The starting design is a 66-residue minibinder that lays two helices against a GatB/YqeY domain-containing protein from Gemmatimonadota.

Target sequence: MRSQARSGSASSMPLSGKTAAGHGRHVPPDPSLADTLQAALATSRKAQEKDRTLLLGTLLAEVKNRRIELRRDLTEDEVIDVFRKAIKIRDDAAGQYEQGRRPELAEKERAEIKIIESFLPPPPAPEEIRAVVRQVVASGATDLGRVMGQVMPQFKGRVDGRVINRIVREELEAR

Starting binder: SEIEKEIKKLEREIKFVEEAIIRIIERSRKSKNGGSMSKKDKAVILHFLRRIKQLKEMKEEVEEQQ

Predicted structure:
Amino acid sequence: MRSQARSGSASSMPLSGKTAAGHGRHVPPDPSLADTLQAALATSRKAQEKDRTLLLGTLLAEVKNRRIELRRDLTEDEVIDVFRKAIKIRDDAAGQYEQGRRPELAEKERAEIKIIESFLPPPPAPEEIRAVVRQVVASGATDLGRVMGQVMPQFKGRVDGRVINRIVREELEAR
Amino acid sequence: SEIEKEIKKLEREIKFVEEAIIRIIERSRKSKNGGSMSKKDKAVILHFLRRIKQLKEMKEEVEEQQ
Repeated sequence: MRSQARSGSASSMPLSGKTAAGHGRHVPPDPSLADTLQAALATSRKAQEKDRTLLLGTLLAEVKNRRIELRRDLTEDEVIDVFRKAIKIRDDAAGQYEQGRRPELAEKERAEIKIIESFLPPPPAPEEIRAVVRQVVASGATDLGRVMGQVMPQFKGRVDGRVINRIVREELEAR
Repeated sequence: SEIEKEIKKLEREIKFVEEAIIRIIERSRKSKNGGSMSKKDKAVILHFLRRIKQLKEMKEEVEEQQ
């Protein structure tokens, strides 16, 4: 008797791809930042939180605009970059309000910054930065410029460059 | 009235944001880029334009309470 083992060998090779999320499997994939944002937007609409809804809607639109520009889906890091740019714009706006002696308007911008930051991963611990610096120095980079050039890209805006510079100087001095 | 006070507050906020946009445009024209506005300045202006839109909508809502 000939079995369909080649076509019916589902019993011997269960691929996770055979059970897509939402087809009777109840192990949801980890949500992306964009998915988290979209869920938070839906929640804020149901709760009738007008200011939060406007902010989250603006952020989602910026993510979608970036996707259109690139003509591909964004990586997780690219979505994070959209959020960090939104923070920077609001920080600049808050500075304009402070210069015009309108601190109440600056406070609104800063409140939005805090909301955006709540979606972002925490900054790396100083010990994590030191470990990368030590690895780069151990590989032969011994001057500040070369060490910074190899370390900065690994942290790419997740931490202030002045913090990295200080740690690099401390590590180079200790040698 | 409280409604009139809120309307005047919103009008002052709108005017201030409009003036902030004008300051950015004027600063950009004084640069040696031949009047080409940077991407950073364009993004801040767009943000402020959204603020103006939001404030005008709030003002309309307050006016409808009368």

All structures and binding effects here come from calculation rather than experiment. The binder's first helix rests on target Y97, G100, R102 and L105. Its second covers target I89, A93 and Y97, reaches to L54 and T58, and forms salt bridges with target K50, E62, D92, E109 and E112. Each trial mutates the current lead, initially this starting design, and only improvements are kept.

Q: Binder A43, in the second helix, sits against target I89. Evaluate A43K: is the predicted binder better, worse or equivalent?

A: Equivalent. The lysine only grazes I89, while binder R51 picks up contact with target K108. The longer side chain seems tolerated but unhelpful.

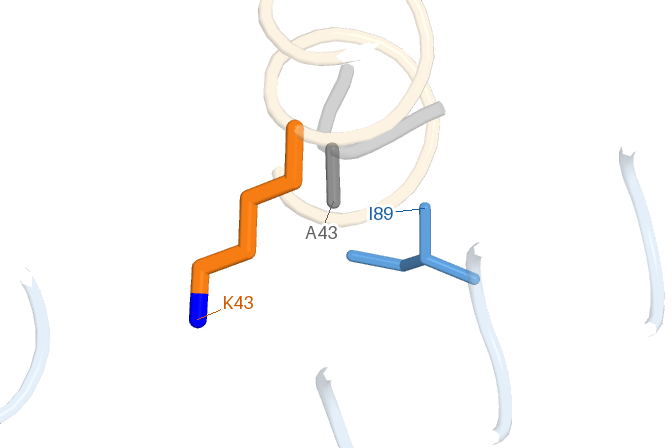
A43K beside target I89, with the old side chain gray, the new one orange and the target blue. In every panel, a dashed line is a polar contact in that particular model; the text follows the consensus of the predictions, so the two can differ.

Q: Binder R23, in the first helix, brushes target Q96. If you try R23L, what do you anticipate for binding?

A: Essentially no predicted change. Leucine finds no lasting partner, and the arginine's light touch probably contributes little in this design.

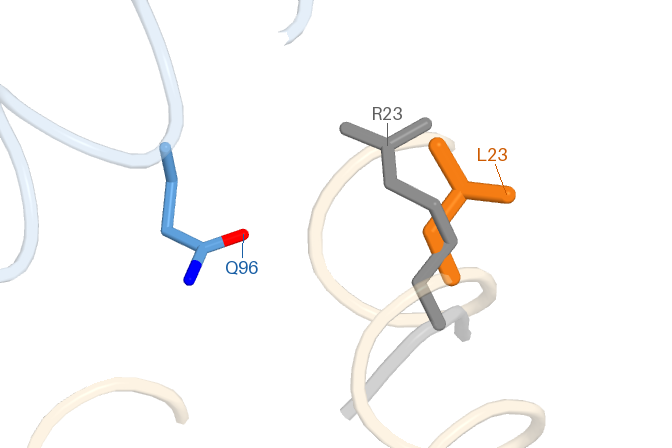
R23L beside target Q96.

Q: Binder K40, in the second helix, pairs with target D92 but lies near the positive K88. True or false: K40P boosts predicted affinity.

A: False; it stays level. Proline makes no stable target contact. Losing an attraction and a repulsion together may cancel out.

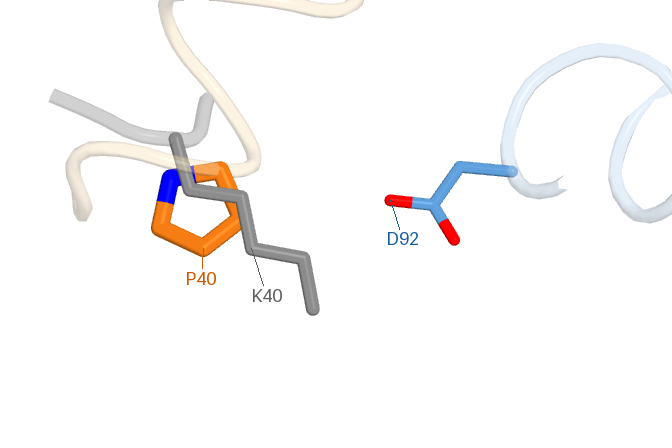
K40P beside target D92.

Q: Binder H47, in the second helix, lies against target I89, R90 and E109, hydrogen bonding to E109. Is H47R expected to bind better, worse or equivalently?

A: Equivalently. Arginine bridges to target E109 and E112 but presses against the like-charged R90. The binder shifts, gaining links to target Q96 and D92 while its R50 loses target T58 and E62, so gains plausibly offset losses.

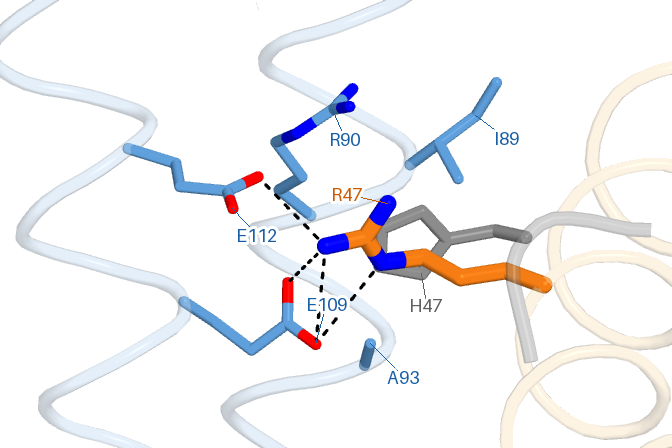
H47R among target I89, R90, A93, E109 and E112.

Q: Binder F48, in the second helix, contacts target A93, Q96 and Y97. What outcome do you anticipate from F48L?

A: A predicted improvement, and F48L joins the current lead. Leucine only skims A93 and Y97, but the first helix gains: binder F16 meets target L105, A20 meets target Y97, and R23 hydrogen bonds to the backbone of target Q96. A smaller side chain may let that helix settle closer.

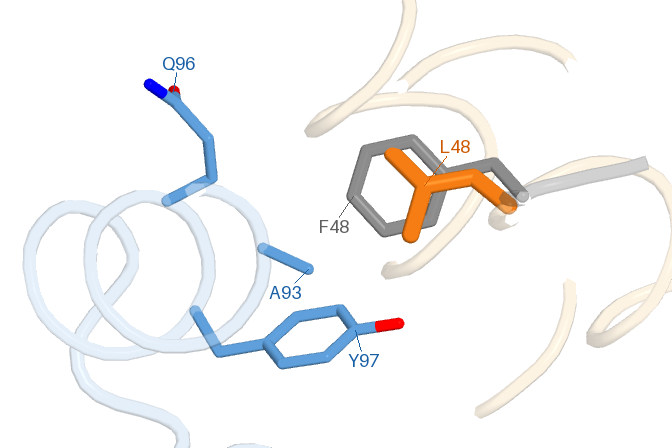
F48L beside target A93, Q96 and Y97.

Q: Binder A20, in the first helix, now touches target Y97. True or false: A20R raises predicted affinity.

A: False; it holds steady. Arginine leans on target Q96 instead, perhaps making up for the bonds that binder R23 and R27 lose to target Q96 and D92.

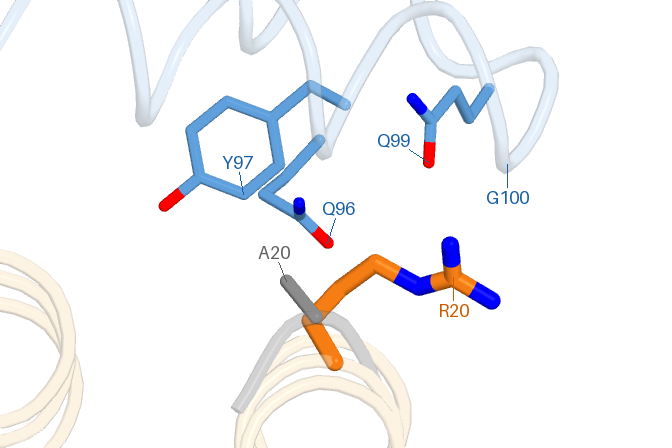
A20R near target Q96, Y97, Q99 and G100.

Q: Binder R51, in the second helix, bridges to target E109 and E112, close to the positive R90 and K108. Evaluate R51M: better, worse or equivalent?

A: Far worse, by prediction. Methionine contacts target K108 and E109 but cannot form either salt bridge, and the first-helix contacts gained with F48L disappear. The two glutamates appear to need a positive partner here.

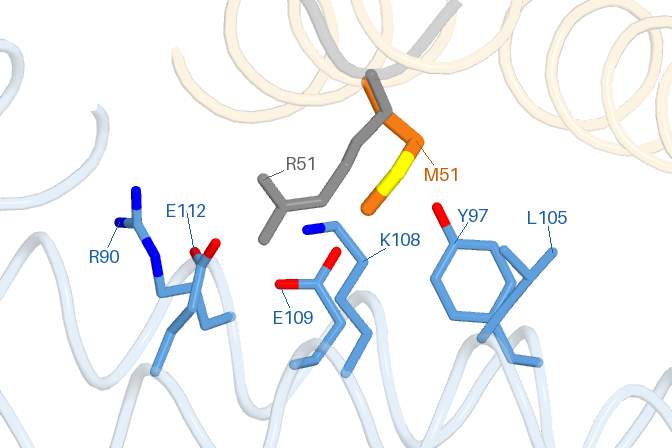
R51M among target R90, K108, E109 and E112.

Q: Binder V17, in the first helix, rests on target Y97. If you try V17F, what happens to binding?

A: It is predicted to decline. Phenylalanine reaches both Y97 and L105 on the target, yet binder A20, R23 and R27 lose contacts. The ring may prop the rest of the helix away.

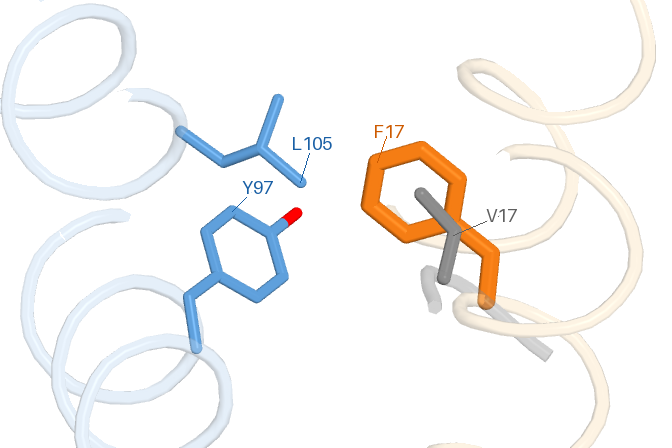
V17F beside target Y97 and L105.

Q: Binder E13, in the first helix, lies against target L105. True or false: E13S strengthens predicted binding.

A: False; it weakens. Serine keeps L105 and hydrogen bonds to target R102, but binder F16, A20 and R23 lose contacts. Serine favors helices less than glutamate and removes a negative charge near target R102 and K108; either could matter.

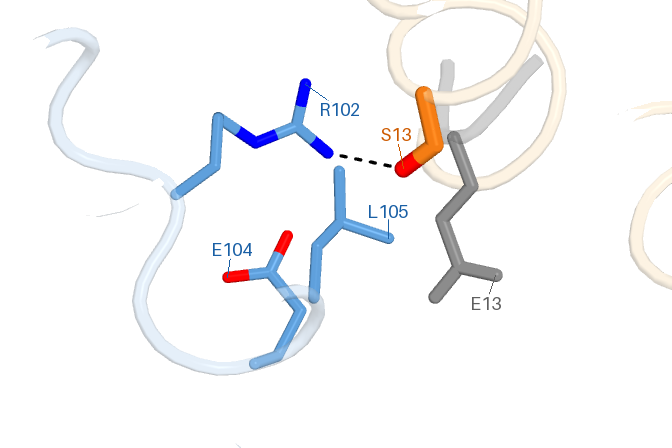
E13S near target R102, E104 and L105.

Q: Binder R27, in the first helix, forms a salt bridge with target D92. Does R27Y give a better, worse or equivalent binder?

A: A worse one, as modelled. Tyrosine finds no consistent partner, and binder A20 and V44 lose their contacts with target Y97 and D92, respectively. The cost could come from the missing bridge or the bulky ring; this trial cannot separate them.

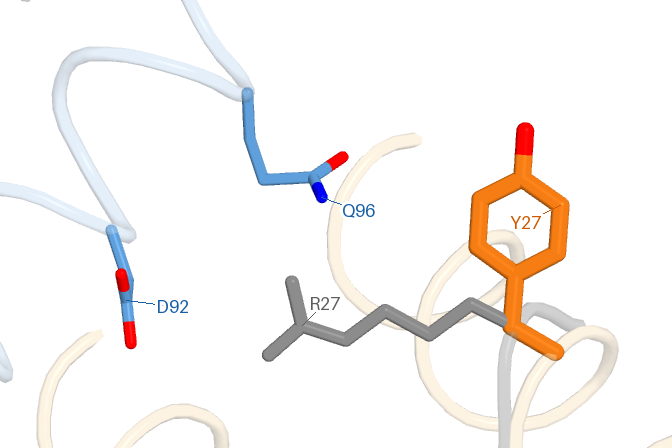
R27Y near target D92 and Q96.

Q: Binder I24, in the first helix, sits against target Q96. What do you anticipate from I24F?

A: A large predicted decline. Phenylalanine still meets Q96, but binder R23 loses its hydrogen bond to that residue's backbone, and R27 trades target D92 for hydrogen bonds to Q96 and Q99. The ring probably fits poorly where isoleucine sits.

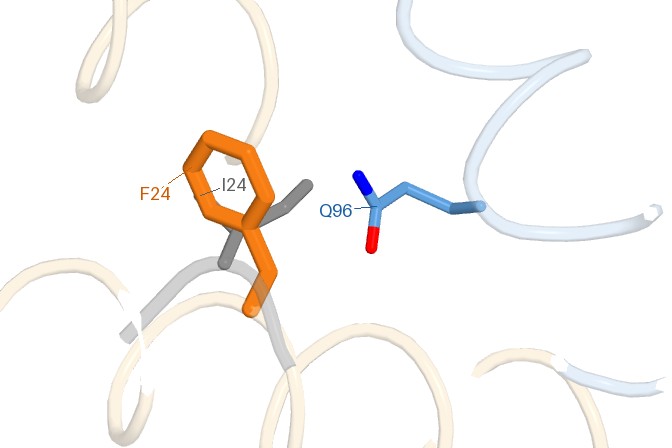
I24F beside target Q96.

Q: Binder A43 still contacts target I89 from the second helix. True or false: A43G boosts predicted affinity.

A: False; it goes down. Glycine scarcely reaches I89, and binder A20 and R27 lose their partners. Since lysine also loosens the I89 contact without penalty, glycine's tendency to destabilize helices is the likelier cause.

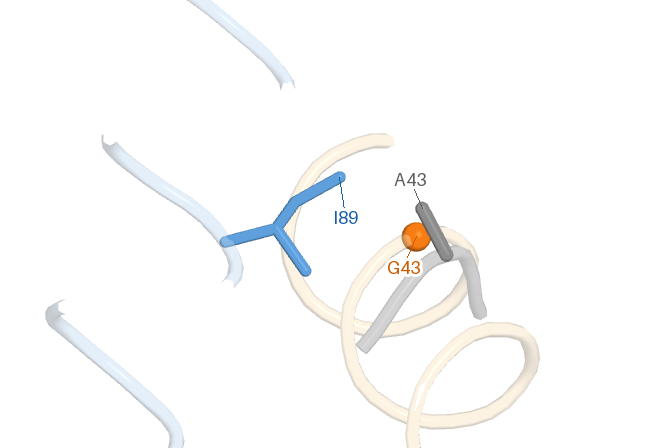
A43G beside target I89.

Q: Binder H47 nestles among target I89, R90 and E109, with its hydrogen bond to E109. Evaluate H47N: better, worse or equivalent?

A: Far worse in the prediction. The binder cannot be placed reliably on the target, so there are no new contacts to interpret. Given that arginine is tolerated, asparagine may be too small to fill this site and reach E109.

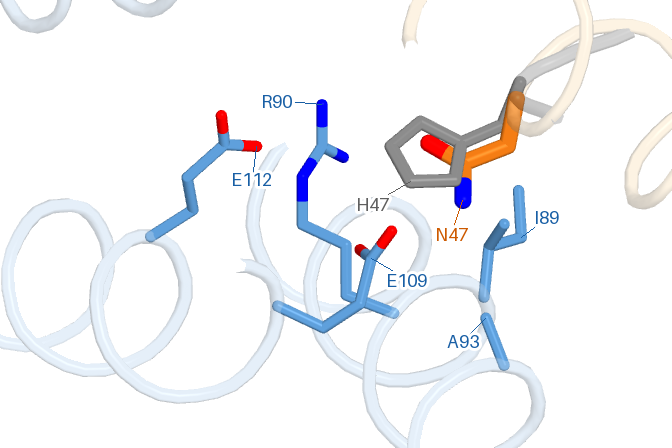
H47N with target I89, R90, A93, E109 and E112.

Q: If you try I24M, changing the binder isoleucine that rests on target Q96, what outcome do you expect?

A: A decline in computed binding. Methionine keeps the Q96 contact, but binder A20, R23 and R27 lose interactions. Together with I24F, this suggests that isoleucine's compact, branched shape matters more than hydrophobicity alone.

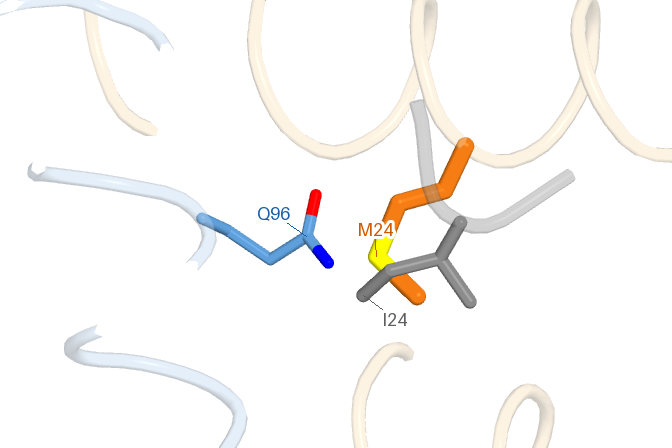
I24M beside target Q96.

Q: True or false: E13V, replacing the binder glutamate next to target L105, increases predicted affinity.

A: False; it falls sharply. Valine still touches L105, but binder V17 and A20 leave target Y97, and R23 loses its hydrogen bond. Like serine, valine is uncharged and less suited to a helix, though the contacts do not clearly explain its greater cost.

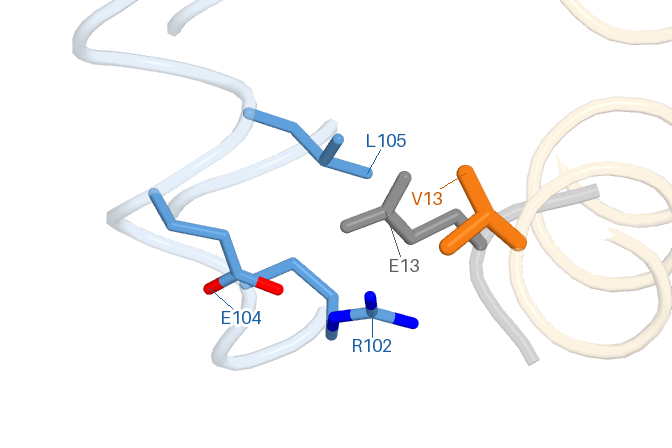
E13V near target R102, E104 and L105.

Q: Binder R51 pairs with target E109 and E112 while touching K108 and lying near R90. Evaluate R51K: better, worse or equivalent?

A: A better predicted binder, and R51K joins F48L in the current lead. Lysine keeps the E112 bridge, gives up E109 and no longer crowds R90 or K108, while binder E13 gains a salt bridge to target K108. Set beside R51M, this suggests that a positive charge is needed and works best clear of the target's own.

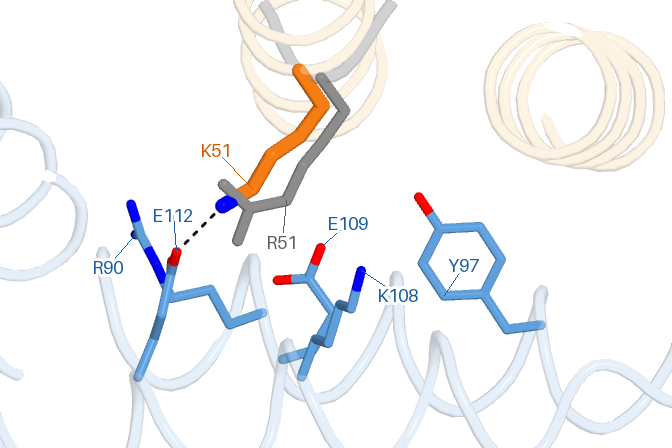
R51K among target R90, K108, E109 and E112.

Q: Binder R27 bridges to target D92 in this lead too. What do you anticipate from R27L?

A: Essentially no change in predicted binding, so arginine stays. Leucine just brushes target Q96 and Q99, while binder K40 settles against D92. The bridge appears dispensable here, which hints that tyrosine's cost comes from its ring, although the two trials start from different leads.

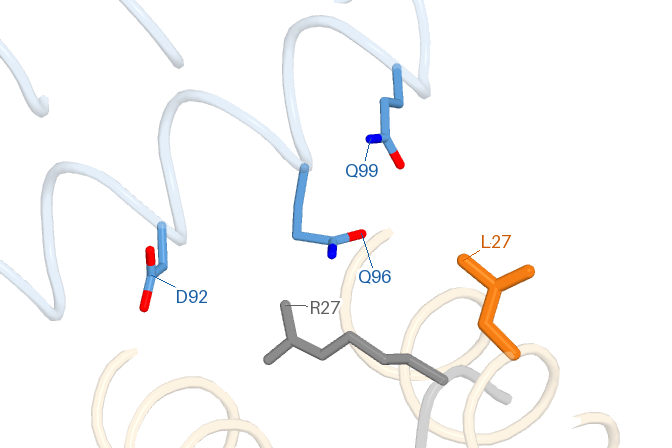
R27L near target D92, Q96 and Q99.

The best design overall carries F48L and R51K. It is predicted to bind far better than the start, and its interface is modelled with confidence.

Final binder: SEIEKEIKKLEREIKFVEEAIIRIIERSRKSKNGGSMSKKDKAVILHLLRKIKQLKEMKEEVEEQQ

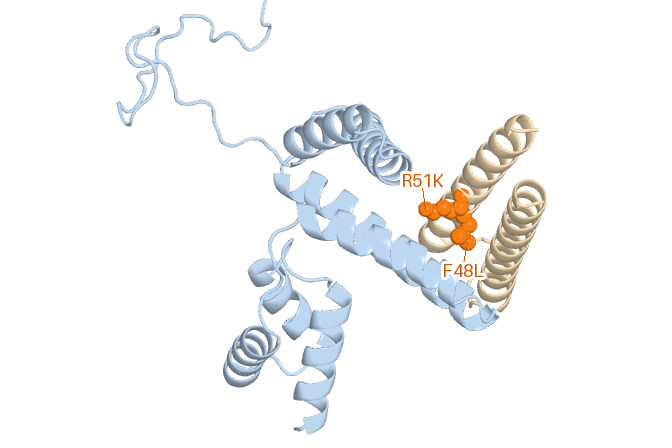
The final complex, with the target pale blue, the binder pale orange and the mutated side chains L48 and K51 as orange spheres.

For this target, the predictions favor two closely seated helices with modest side chains facing target Y97: valine at binder position 17, leucine at 48 and alanine at 20, where arginine is also tolerated. They favor isoleucine at 24 against target Q96, and glutamate at 13 beside target L105 and K108. Binder position 47 suits a sizeable hydrogen-bond donor, histidine or arginine, that reaches target E109. Position 51 calls for a positive charge, preferably lysine, paired with target E112. Binder E19, R50 and E61 add modelled salt bridges to target R102, E62 and K50, though no trial tests them.

Binder positions 23, 27, 40 and 43 each accept at least one substitution with little predicted effect. The predictions disfavor phenylalanine at 17, 24 or 48, methionine at 24, tyrosine at 27, glycine at 43, asparagine at 47, and the uncharged replacements tried at 13 and 51. A new local contact seldom appears to help if the first helix loses its seating elsewhere.